# Side-chain swaps in an antibody against a gamma-butyrobetaine hydroxylase-like domain

The antibody covers a surface of strands and loops on a bacterial gamma-butyrobetaine hydroxylase-like N-terminal domain-containing protein. A strand of mixed charged and aliphatic residues runs through the site, which also takes in a leucine-rich hydrophobic patch and a loop bearing a glutamate.

Target sequence: MGISRPRPIEIKRLPELPGLRVAWSDGHVSLFEGRALRLACPCATCIEEWSGEPILDPSTVPERVSAEDIQLVGLYGIRIGWSDGHGTGIYTFERLRALCPCETCASGRPGAAGAQRSSS

Starting antibody Fv: VH: EVQLVQSGAEVKKPGSSVKVSCKASGGSFSDSAISWVRQAPGQGLEWMGVIIPIFGDTNYAQKFQGRVTITADESTSTAYMELSSLRSEDTAVYYCAREDFTSTPFDSWGQGTLVTVSS VL: NFMLTQPHSVSESPGKTVTISCTRSSGSIVNLEVQWYQQRPGSAPTTVIYENSKRPSGVPDRFSGSIDSSSNSASLTISGLKTEDEADYYCQSDDGDTVTVVFGGGTKLTVL

The two are predicted to dock like this:
């Protein structure tokens, strides 16, 4: 019976936003704004591995940065080639789901209580 | 480039089932999504469902839920679509079409399989 | 949960330009990834536009795609029309809520 961990069944680039839409095996849909997802890149040049503190300066990320290339990485995630030339981060499916900006997903993250959130 | 070759035309009686095959060659099957799309005579394209072979996940159009089963065999790079409880309005050309996560959606189409349902 | 509406037919003379519209019935077109397919009689469809405006290799640059948020529509524009462009054209996207593929009803292009 067990419901397996959600996997993407469809990943679409949305050029006009720009953004990325992920449909999950559990029926959930995540809509990511490109810049928000780019700022969340998990690679060693974007976040400091030990502390988790951001290395990436947000002012260097264009407002309309977009995903230009998406490659599956094993059965675990995707690599995104960004329009600003960045492409070293691997977004695991678990991380993508955790980054979902919808109200349900955002309210379940640590530190969400009482904070003003402009998710969506 | 992926090429899709489908099984041959079929004539079926109402109430029976049909299973159409779609063999892929010339590319990676496992990182594809394979959709099935049908077209009744003189009509437009109608999406039926999709399989993602690497995960084994399927998703079906509501209209066909309960009547369609899409499967894949990675060892032969072949997808299958089975439609049960056939009626005359199921007479159509059935296409398989491939999506690649890193390229054009529906970037390859099979040649189509005519299924005729008549009494 | 939405429809993509296309004109049933359009016609134009060789050398001229035609535009085929694809209007989303509800929700915003900017939330879609729109593809366009060409289908000649007796043949499988082939992609002429993907991701709203990109052309696959081998598709001439006289085929172009665009989005108009004010009319909530996508458009396929074919310039320098040739008689071989006579075909059925379909727009397509996916349903953002239910993970289904949505096709427009199709447009028959006649080149007179």
């Amino acid at each position: 019976m067990g419901i397996s961990r959600p996997r993407p069944i469809e990943i679409k680039r949305l050029p006009e936003l720009p953004g990325l839409r992920v449909a999950w095996s559990d029926g959930h849909v995540s809509l990511f704004e490109g810049r928000a997802l780019r700022l969340a890149c998990p690679c060693a040049t974007c976040i400091e591995e030990w502390s988790g503190e951001p290395i990436l300066d947000p002012s260097t990320v264009p407002e309309r940065v977009s995903a230009e290339d998406i490659q599956l990485v094993g059965l675990y995630g995707i690599r995104i080639g960004w329009s600003d030339g960045h492409g070293t981060g691997i977004y695991t499916f678990e991380r993508l789901r955790a980054l979902c900006p919808c109200e349900t997903c955002a309210s379940g993250r640590p530190g969400a209580a009482g904070a003003q959130r402009s998710s969506s | 480039e992926v090429q899709l070759v489908q099984s041959g035309a079929e004539v079926k009686k109402p109430g029976s089932s049909v299973k159409v095959s779609c063999k892929a060659s010339g590319g990676s099957f496992s990182d594809s999504a394979i959709s099935w799309v049908r077209q009744a005579p003189g009509q437009g394209l109608e999406w039926m469902g999709v399989i993602i072979p690497i995960f084994g996940d399927t998703n079906y159009a509501q209209k066909f839920q309960g009547r369609v089963t899409i499967t894949a065999d990675e060892s032969t790079s072949t997808a299958y679509m089975e439609l049960s409880s056939l009626r005359s309005e199921d007479t159509a050309v059935y296409y398989c079409a491939r999506e690649d996560f890193t390229s054009t959606p529906f970037d390859s189409w099979g040649q189509g399989t005519l299924v005729t349902v008549s009494s | 949960n939405f429809m993509l509406t296309q004109p049933h037919s359009v016609s134009e003379s060789p050398g001229k330009t035609v535009t085929i519209s694809c209007t989303r019935s509800s929700g915003s077109i900017v939330n879609l990834e729109v593809q366009w397919y060409q289908q000649r009689p007796g043949s499988a469809p082939t992609t002429v536009i993907y991701e709203n405006s990109k052309r696959p290799s081998g598709v001439p640059d006289r085929f172009s795609g665009s989005i108009d948020s004010s009319s909530n529509s996508a458009s396929l524009t074919i310039s320098g029309l040739k008689t071989e462009d006579e075909a059925d054209y379909y727009c397509q996207s996916d349903d953002g809520d239910t993970v289904t593929v949505v096709f427009g009803g199709g447009t028959k292009l006649t080149v007179l």

Residues are numbered sequentially along each chain, not by an antibody numbering scheme. All structures and outcomes here are predictions from a structural model, plausible but untested by experiment.

At the start, heavy-chain CDR-H2 lies against target Arg7, Ile9, Leu75 and Phe93, while CDR-H3 reaches target Ile11, Lys12, Ile70 and Leu72. The light chain meets the loop at target Pro15 and Glu16 and forms salt bridges with target Lys12, Arg13 and Arg21.

## Step 1. Heavy-chain 52, 57 and 99; light-chain 96

The swaps are heavy-chain Ile52 to Tyr, Asp57 to Asn and Glu99 to Lys, with light-chain Gly96 to Glu. By the model, this variant is less likely to bind, so the starting design remains the current lead.

Beforehand, heavy-chain Ile52 rests on target Ile9, while heavy-chain Asp57 and Glu99 pair with target Arg7 and Lys12, respectively. Removing those acids may cost favorable charge pairing, but the variant cannot be placed reliably enough to tell.

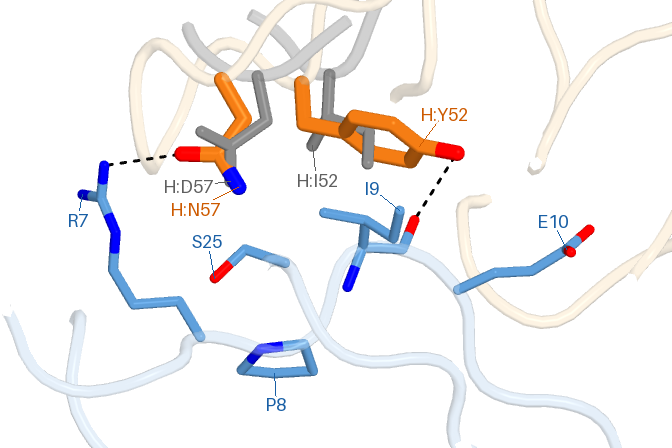
Heavy-chain Asp57 to Asn and Ile52 to Tyr, with old side chains in gray, new ones in orange, and target Arg7, Ile9, Glu10 and Ser25 in blue. Only one of the repeated predictions is pictured each time, with dashes for its possible hydrogen bonds; some don't hold up in repeat predictions, and the text doesn't count them.

## Step 2. Light-chain 98

Light-chain Thr98 to Asn makes binding more likely in the model and is carried forward.

The threonine has no stable contact with the target, whereas the asparagine hydrogen-bonds through its backbone to target Arg21. Since the bond uses the main chain, the gain may come from how CDR-L3 sits more than from the new amide.

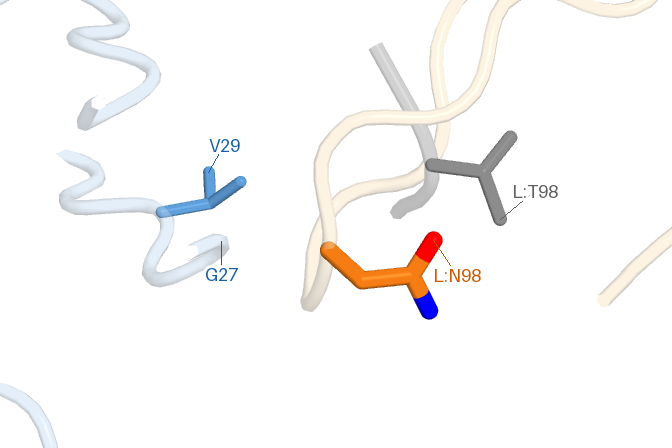
Light-chain Thr98 to Asn, shown with target Gly27 and Val29.

## Step 3. Heavy-chain 102 and 105; light-chain 95 and 99

Heavy-chain Thr102 to Met and Pro105 to Glu accompany light-chain Asp95 to Trp and Val99 to Ile. The model finds binding far less likely, and the current lead stands.

In the lead, heavy-chain Thr102 lies against target Ile70 and hydrogen-bonds to its backbone, a bond methionine's side chain cannot donate. Light-chain Asp95 bonds through its backbone to target Arg21, and light-chain Val99 fits against target Ile9, Ala23 and Gly27. Larger residues could crowd this area, though no dependable structure shows it.

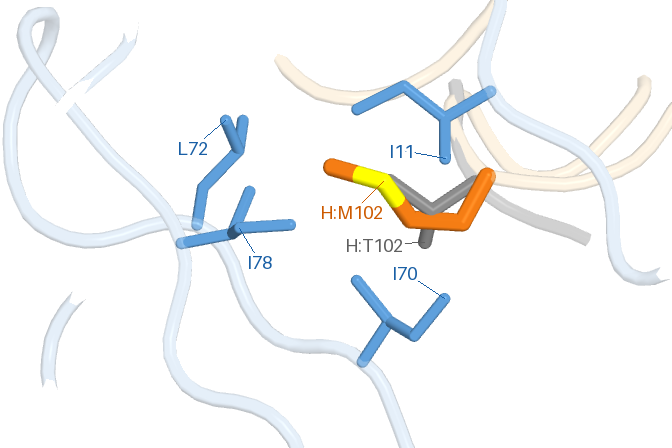
Heavy-chain Thr102 to Met, shown with target Ile11, Ile70, Leu72 and Ile78.

## Step 4. Heavy-chain 59 and 105; light-chain 94 and 100

This step combines heavy-chain Asn59 to Gln and Pro105 to Arg with light-chain Asp94 to Tyr and Thr100 to Gln. The variant is predicted to be far less likely to bind and is dropped.

Its placement is uncertain, but tyrosine cannot keep the salt bridge between light-chain Asp94 and target Arg21. Arginine at heavy-chain 105 also adds positive charge where proline grazes target Lys12. Either could contribute.

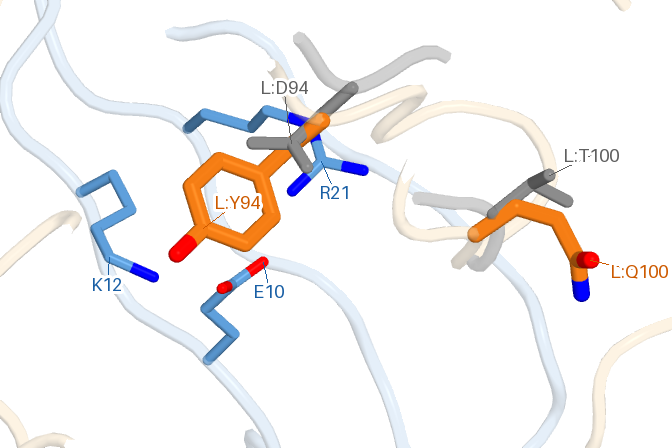
Light-chain Asp94 to Tyr and Thr100 to Gln, overlaid on the earlier design's pose, with target Glu10, Lys12 and Arg21.

## Step 5. Heavy-chain 52 and 57; light-chain 31 and 97

Heavy-chain Ile52 to Lys and Asp57 to Asn are joined by light-chain Asn31 to Phe and Asp97 to Ser. By the model, the result is more likely to bind, and it becomes the current lead.

Where isoleucine simply rests on target Ile9, heavy-chain Lys52 hydrogen-bonds to that residue's backbone and forms a salt bridge with target Glu10. Heavy-chain 57 shifts from target Ser25 to Ile9. Light-chain Phe31 turns a glancing contact with target Leu17 into hydrophobic packing and bonds through its backbone to target Arg21, while light-chain 97 stays peripheral.

Elsewhere, target Lys12 trades its salt bridge with heavy-chain Glu99 for one with light-chain Glu33. Heavy-chain Phe55 leaves target Leu75 and gains a backbone hydrogen bond to target Arg7. No single swap can be credited from this step alone.

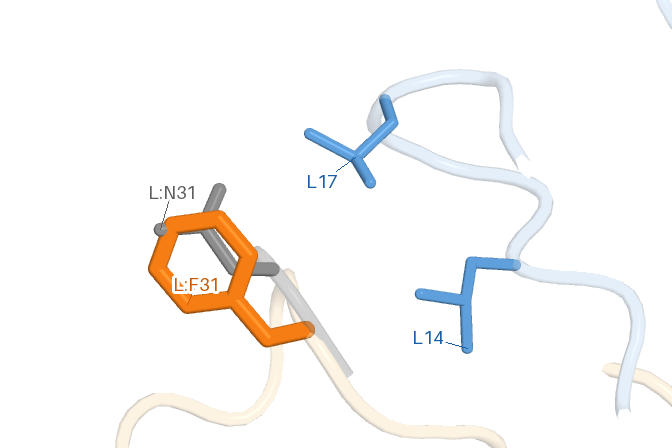
Light-chain Asn31 to Phe, shown with target Leu14 and Leu17.

## Step 6. Heavy-chain 52 and 102; light-chain 31 and 33

With heavy-chain Lys52 to Asn and Thr102 to Tyr, plus light-chain Phe31 to Val and Glu33 to Leu, binding becomes much less likely in the model. None is kept.

No reliable complex emerges. Leucine cannot replace the salt bridge from light-chain Glu33 to target Lys12, and the heavy-chain swaps probably disturb the hydrogen bonds to the backbones of target Ile9 and Ile70.

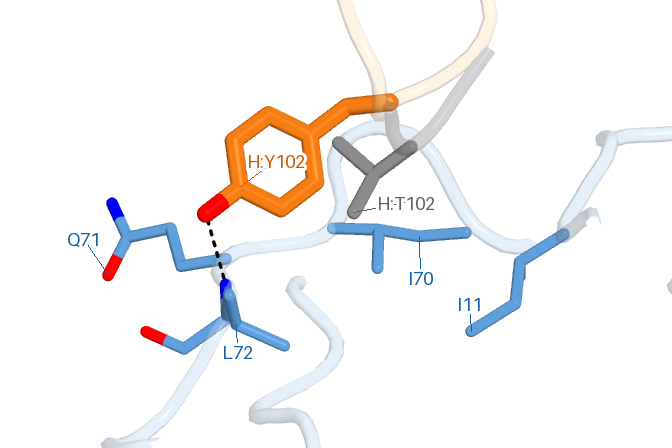
Heavy-chain Thr102 to Tyr, shown with target Ile11, Ile70, Gln71 and Leu72.

## Step 7. Heavy-chain 55

Heavy-chain Phe55 to Gln leaves the antibody far less likely to bind, by the model, so phenylalanine stays.

In the lead, it lies against target Arg7 and Phe93, and its backbone hydrogen-bonds to the arginine. Glutamine could in principle keep a backbone bond, yet the variant finds no convincing position. This suggests that the broad aromatic surface is what matters.

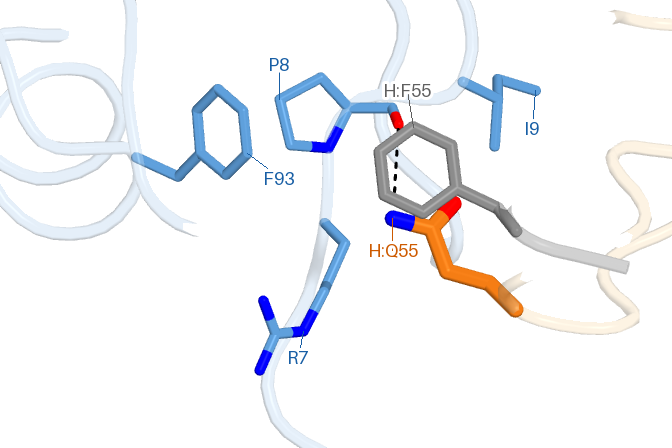
Heavy-chain Phe55 to Gln, shown with target Arg7, Pro8, Ile9 and Phe93.

## Step 8. Heavy-chain 99 and 102; light-chain 52 and 94

The swaps are heavy-chain Glu99 to Leu and Thr102 to Ile, with light-chain Asn52 to His and Asp94 to Tyr. The model makes this variant far less likely to bind, and the lead is unchanged.

The new contacts are unresolved. Isoleucine lacks the hydroxyl that heavy-chain Thr102 offers the backbone of target Ile70, and losing light-chain Asp94 removes salt bridges to target Lys12 and Arg21. The hydrogen bond from light-chain Asn52 to target Glu16 may also suffer.

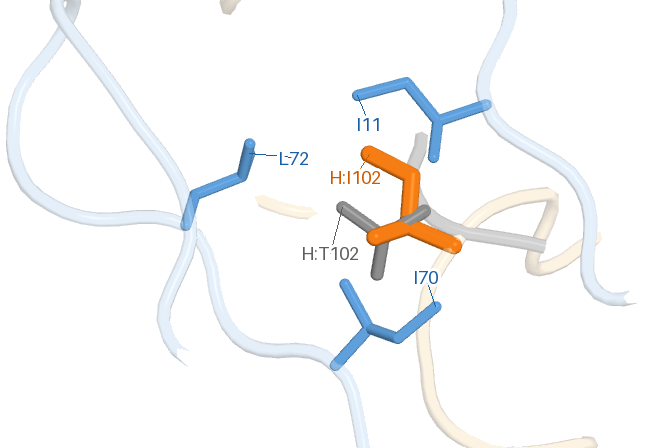
Heavy-chain Thr102 to Ile, shown with target Ile11, Ile70 and Leu72.

## Step 9. Heavy-chain 52 and 99; light-chain 31 and 97

Heavy-chain Lys52 to Tyr and Glu99 to Lys come with light-chain Phe31 to Asn and Ser97 to Asp. Binding is predicted to be far less likely, and the swaps are discarded.

Heavy-chain Tyr52 lies against target Ile9 and Glu10 without lysine's hydrogen bond or salt bridge. Heavy-chain Lys99 brings a like charge near target Lys12, and light-chain Asn31 only brushes target Leu17. Lost polar bonds, repulsion and looser packing plausibly add up.

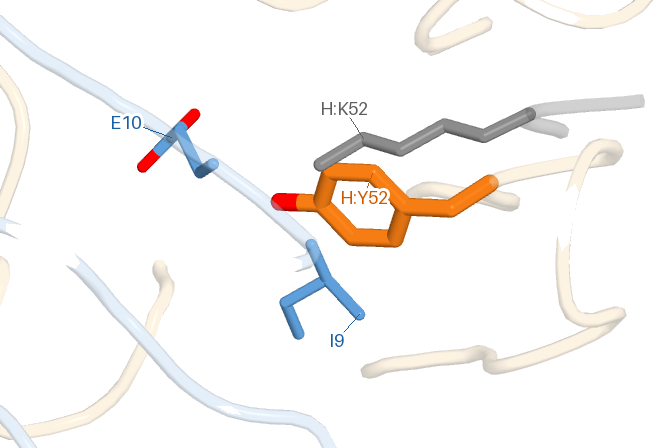
Heavy-chain Lys52 to Tyr, shown with target Ile9 and Glu10.

## Step 10. Heavy-chain 52 and 102; light-chain 31 and 96

This step pairs heavy-chain Lys52 to Tyr and Thr102 to Asp with light-chain Phe31 to Gly and Gly96 to Phe. The variant is much less likely to bind, according to the model, and is set aside.

With no trustworthy structure, the causes can only be inferred. Heavy-chain 52 loses its charge beside target Glu10, light-chain 31 has no side chain left for target Leu17, and heavy-chain 102 would carry an acid toward hydrophobic target Ile70 and Leu72.

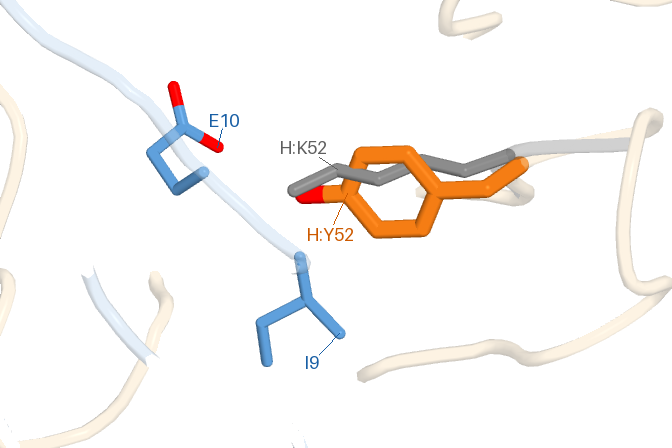
Heavy-chain Lys52 to Tyr, overlaid on the earlier design's pose, with target Ile9 and Glu10.

## Step 11. Heavy-chain 31; light-chain 30, 52 and 97

Heavy-chain Asp31 to Ser accompanies light-chain Val30 to Ile, Asn52 to Asp and Ser97 to Asn. The modelled likelihood of binding falls sharply, so the lead holds.

Light-chain Asn52 hydrogen-bonds to target Glu16, whereas aspartate lies against target Pro15 and Glu16, setting acid beside acid. That repulsion may outweigh the closer packing of light-chain Ile30 against the same glutamate, although the swap is not tested alone. The other swapped positions make little contact.

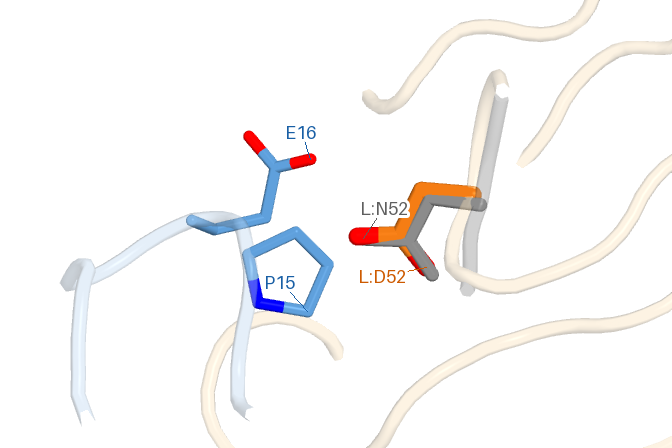
Light-chain Asn52 to Asp, shown with target Pro15 and Glu16.

## Step 12. Light-chain 98

Light-chain Asn98 to Gly gives a design that is more likely to bind, by the model, and it takes over as the current lead.

By now the asparagine no longer holds a stable target contact. Glycine only skims target Glu10 and Ala23, and light-chain Val99 loses its packing against target Glu10. These contacts do not explain the gain, though glycine may let the loop bend with less strain.

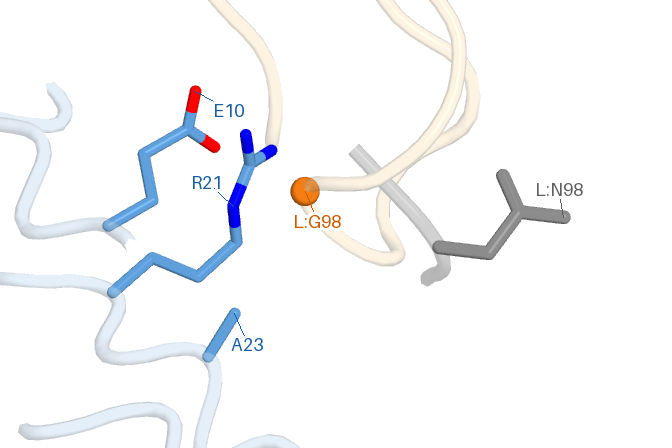
Light-chain Asn98 to Gly, with the old binder overlaid on the new pose, shown with target Glu10, Arg21 and Ala23.

## Step 13. Heavy-chain 52

Heavy-chain Lys52 to Ile restores the starting residue. The model rates binding far less likely, and lysine is retained.

Isoleucine's side chain cannot hydrogen-bond to the backbone of target Ile9, and the variant has no well-defined placement. This isolated swap supports a major role for lysine in the current lead, although the starting antibody is modelled on the target without it.

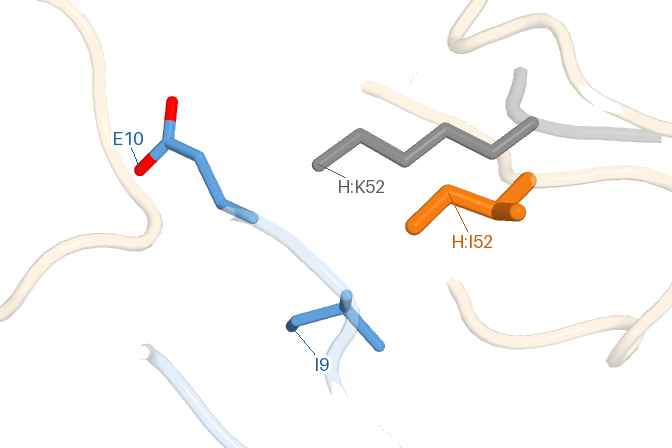
Heavy-chain Lys52 to Ile, shown with target Ile9 and Glu10.

## Step 14. Heavy-chain 59

After heavy-chain Asn59 to Asp, the antibody is about as likely to bind as before, by the model. The lead keeps asparagine.

Neither residue makes lasting contact with the target, which probably explains why the added charge matters little.

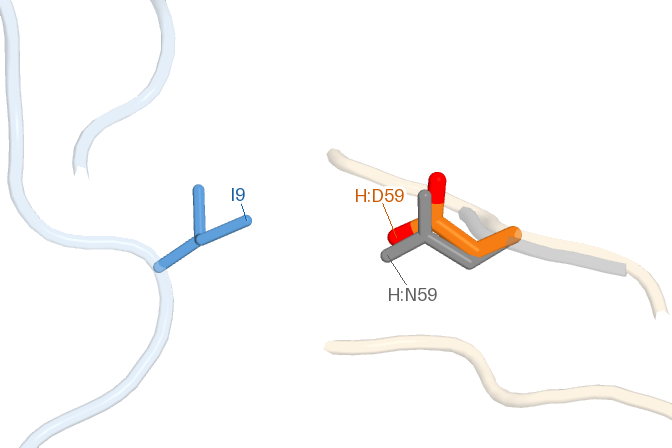
Heavy-chain Asn59 to Asp, shown with target Ile9.

## Step 15. Heavy-chain 52 and 57; light-chain 31 and 52

Heavy-chain Lys52 to Tyr and Asn57 to Ile are combined with light-chain Phe31 to Gly and Asn52 to Tyr. Predicted binding becomes far less likely, and nothing is carried forward.

The replaced heavy-chain residues both engage target Ile9, and the light-chain pair holds target Leu17 and Glu16. Disturbing both regions may account for the loss, but the new arrangement is too uncertain to assign blame.

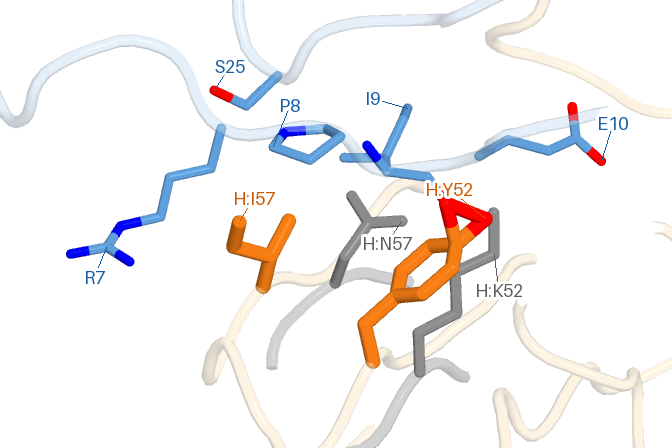
Heavy-chain Lys52 to Tyr and Asn57 to Ile, shown with target Arg7, Ile9, Glu10 and Ser25.

## Step 16. Heavy-chain 101

Heavy-chain Phe101 to Ile leaves the modelled likelihood of binding essentially unchanged, and the lead stays as it is.

Phenylalanine covers target Pro8, Ile11 and Leu72, while isoleucine only grazes the latter two. New contacts may compensate: heavy-chain Ile54 and Phe55 settle against target Leu72, and the backbone of heavy-chain Gly56 bonds to target Arg7.

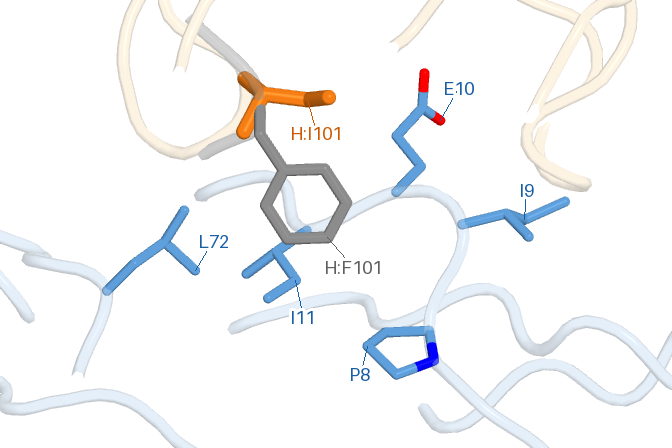
Heavy-chain Phe101 to Ile, shown with target Pro8, Ile9, Glu10, Ile11 and Leu72.

## The final design and what the target favors

The best design is the lead from step 12. It differs from the start by heavy-chain Ile52 to Lys and Asp57 to Asn, and light-chain Asn31 to Phe, Asp97 to Ser and Thr98 to Gly. By the model, it is far more likely to bind than the starting antibody, and its interface is predicted with moderate confidence.

Final sequence: VH: EVQLVQSGAEVKKPGSSVKVSCKASGGSFSDSAISWVRQAPGQGLEWMGVIKPIFGNTNYAQKFQGRVTITADESTSTAYMELSSLRSEDTAVYYCAREDFTSTPFDSWGQGTLVTVSS VL: NFMLTQPHSVSESPGKTVTISCTRSSGSIVFLEVQWYQQRPGSAPTTVIYENSKRPSGVPDRFSGSIDSSSNSASLTISGLKTEDEADYYCQSDDGSGVTVVFGGGTKLTVL

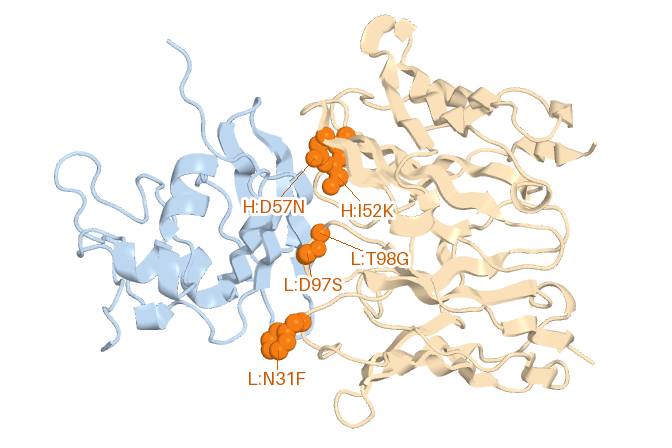
The whole final complex, with the target in pale blue, the binder in pale orange and side chains that differ from the start as orange spheres.

The predictions most clearly favor lysine at heavy-chain 52, donating a hydrogen bond to the backbone of target Ile9, and an aromatic ring at heavy-chain 55 against target Arg7. Single swaps also favor glycine at light-chain 98 and suggest some latitude at heavy-chain 59 and 101.

Less directly, combined swaps favor a small hydroxyl-bearing residue at heavy-chain 102 for target Ile70, a large hydrophobe at light-chain 31 for target Leu17, and a neutral amide at light-chain 52 for target Glu16. Acids at light-chain 33, 51 and 94 complement target Lys12, Arg13 and Arg21, respectively, though light-chain 51 is never varied.

The predictions argue against removing the acids at light-chain 33 and 94, placing like charges beside target Lys12 or Glu16, and replacing the side chains that bond to the target's backbone with ones that offer only packing.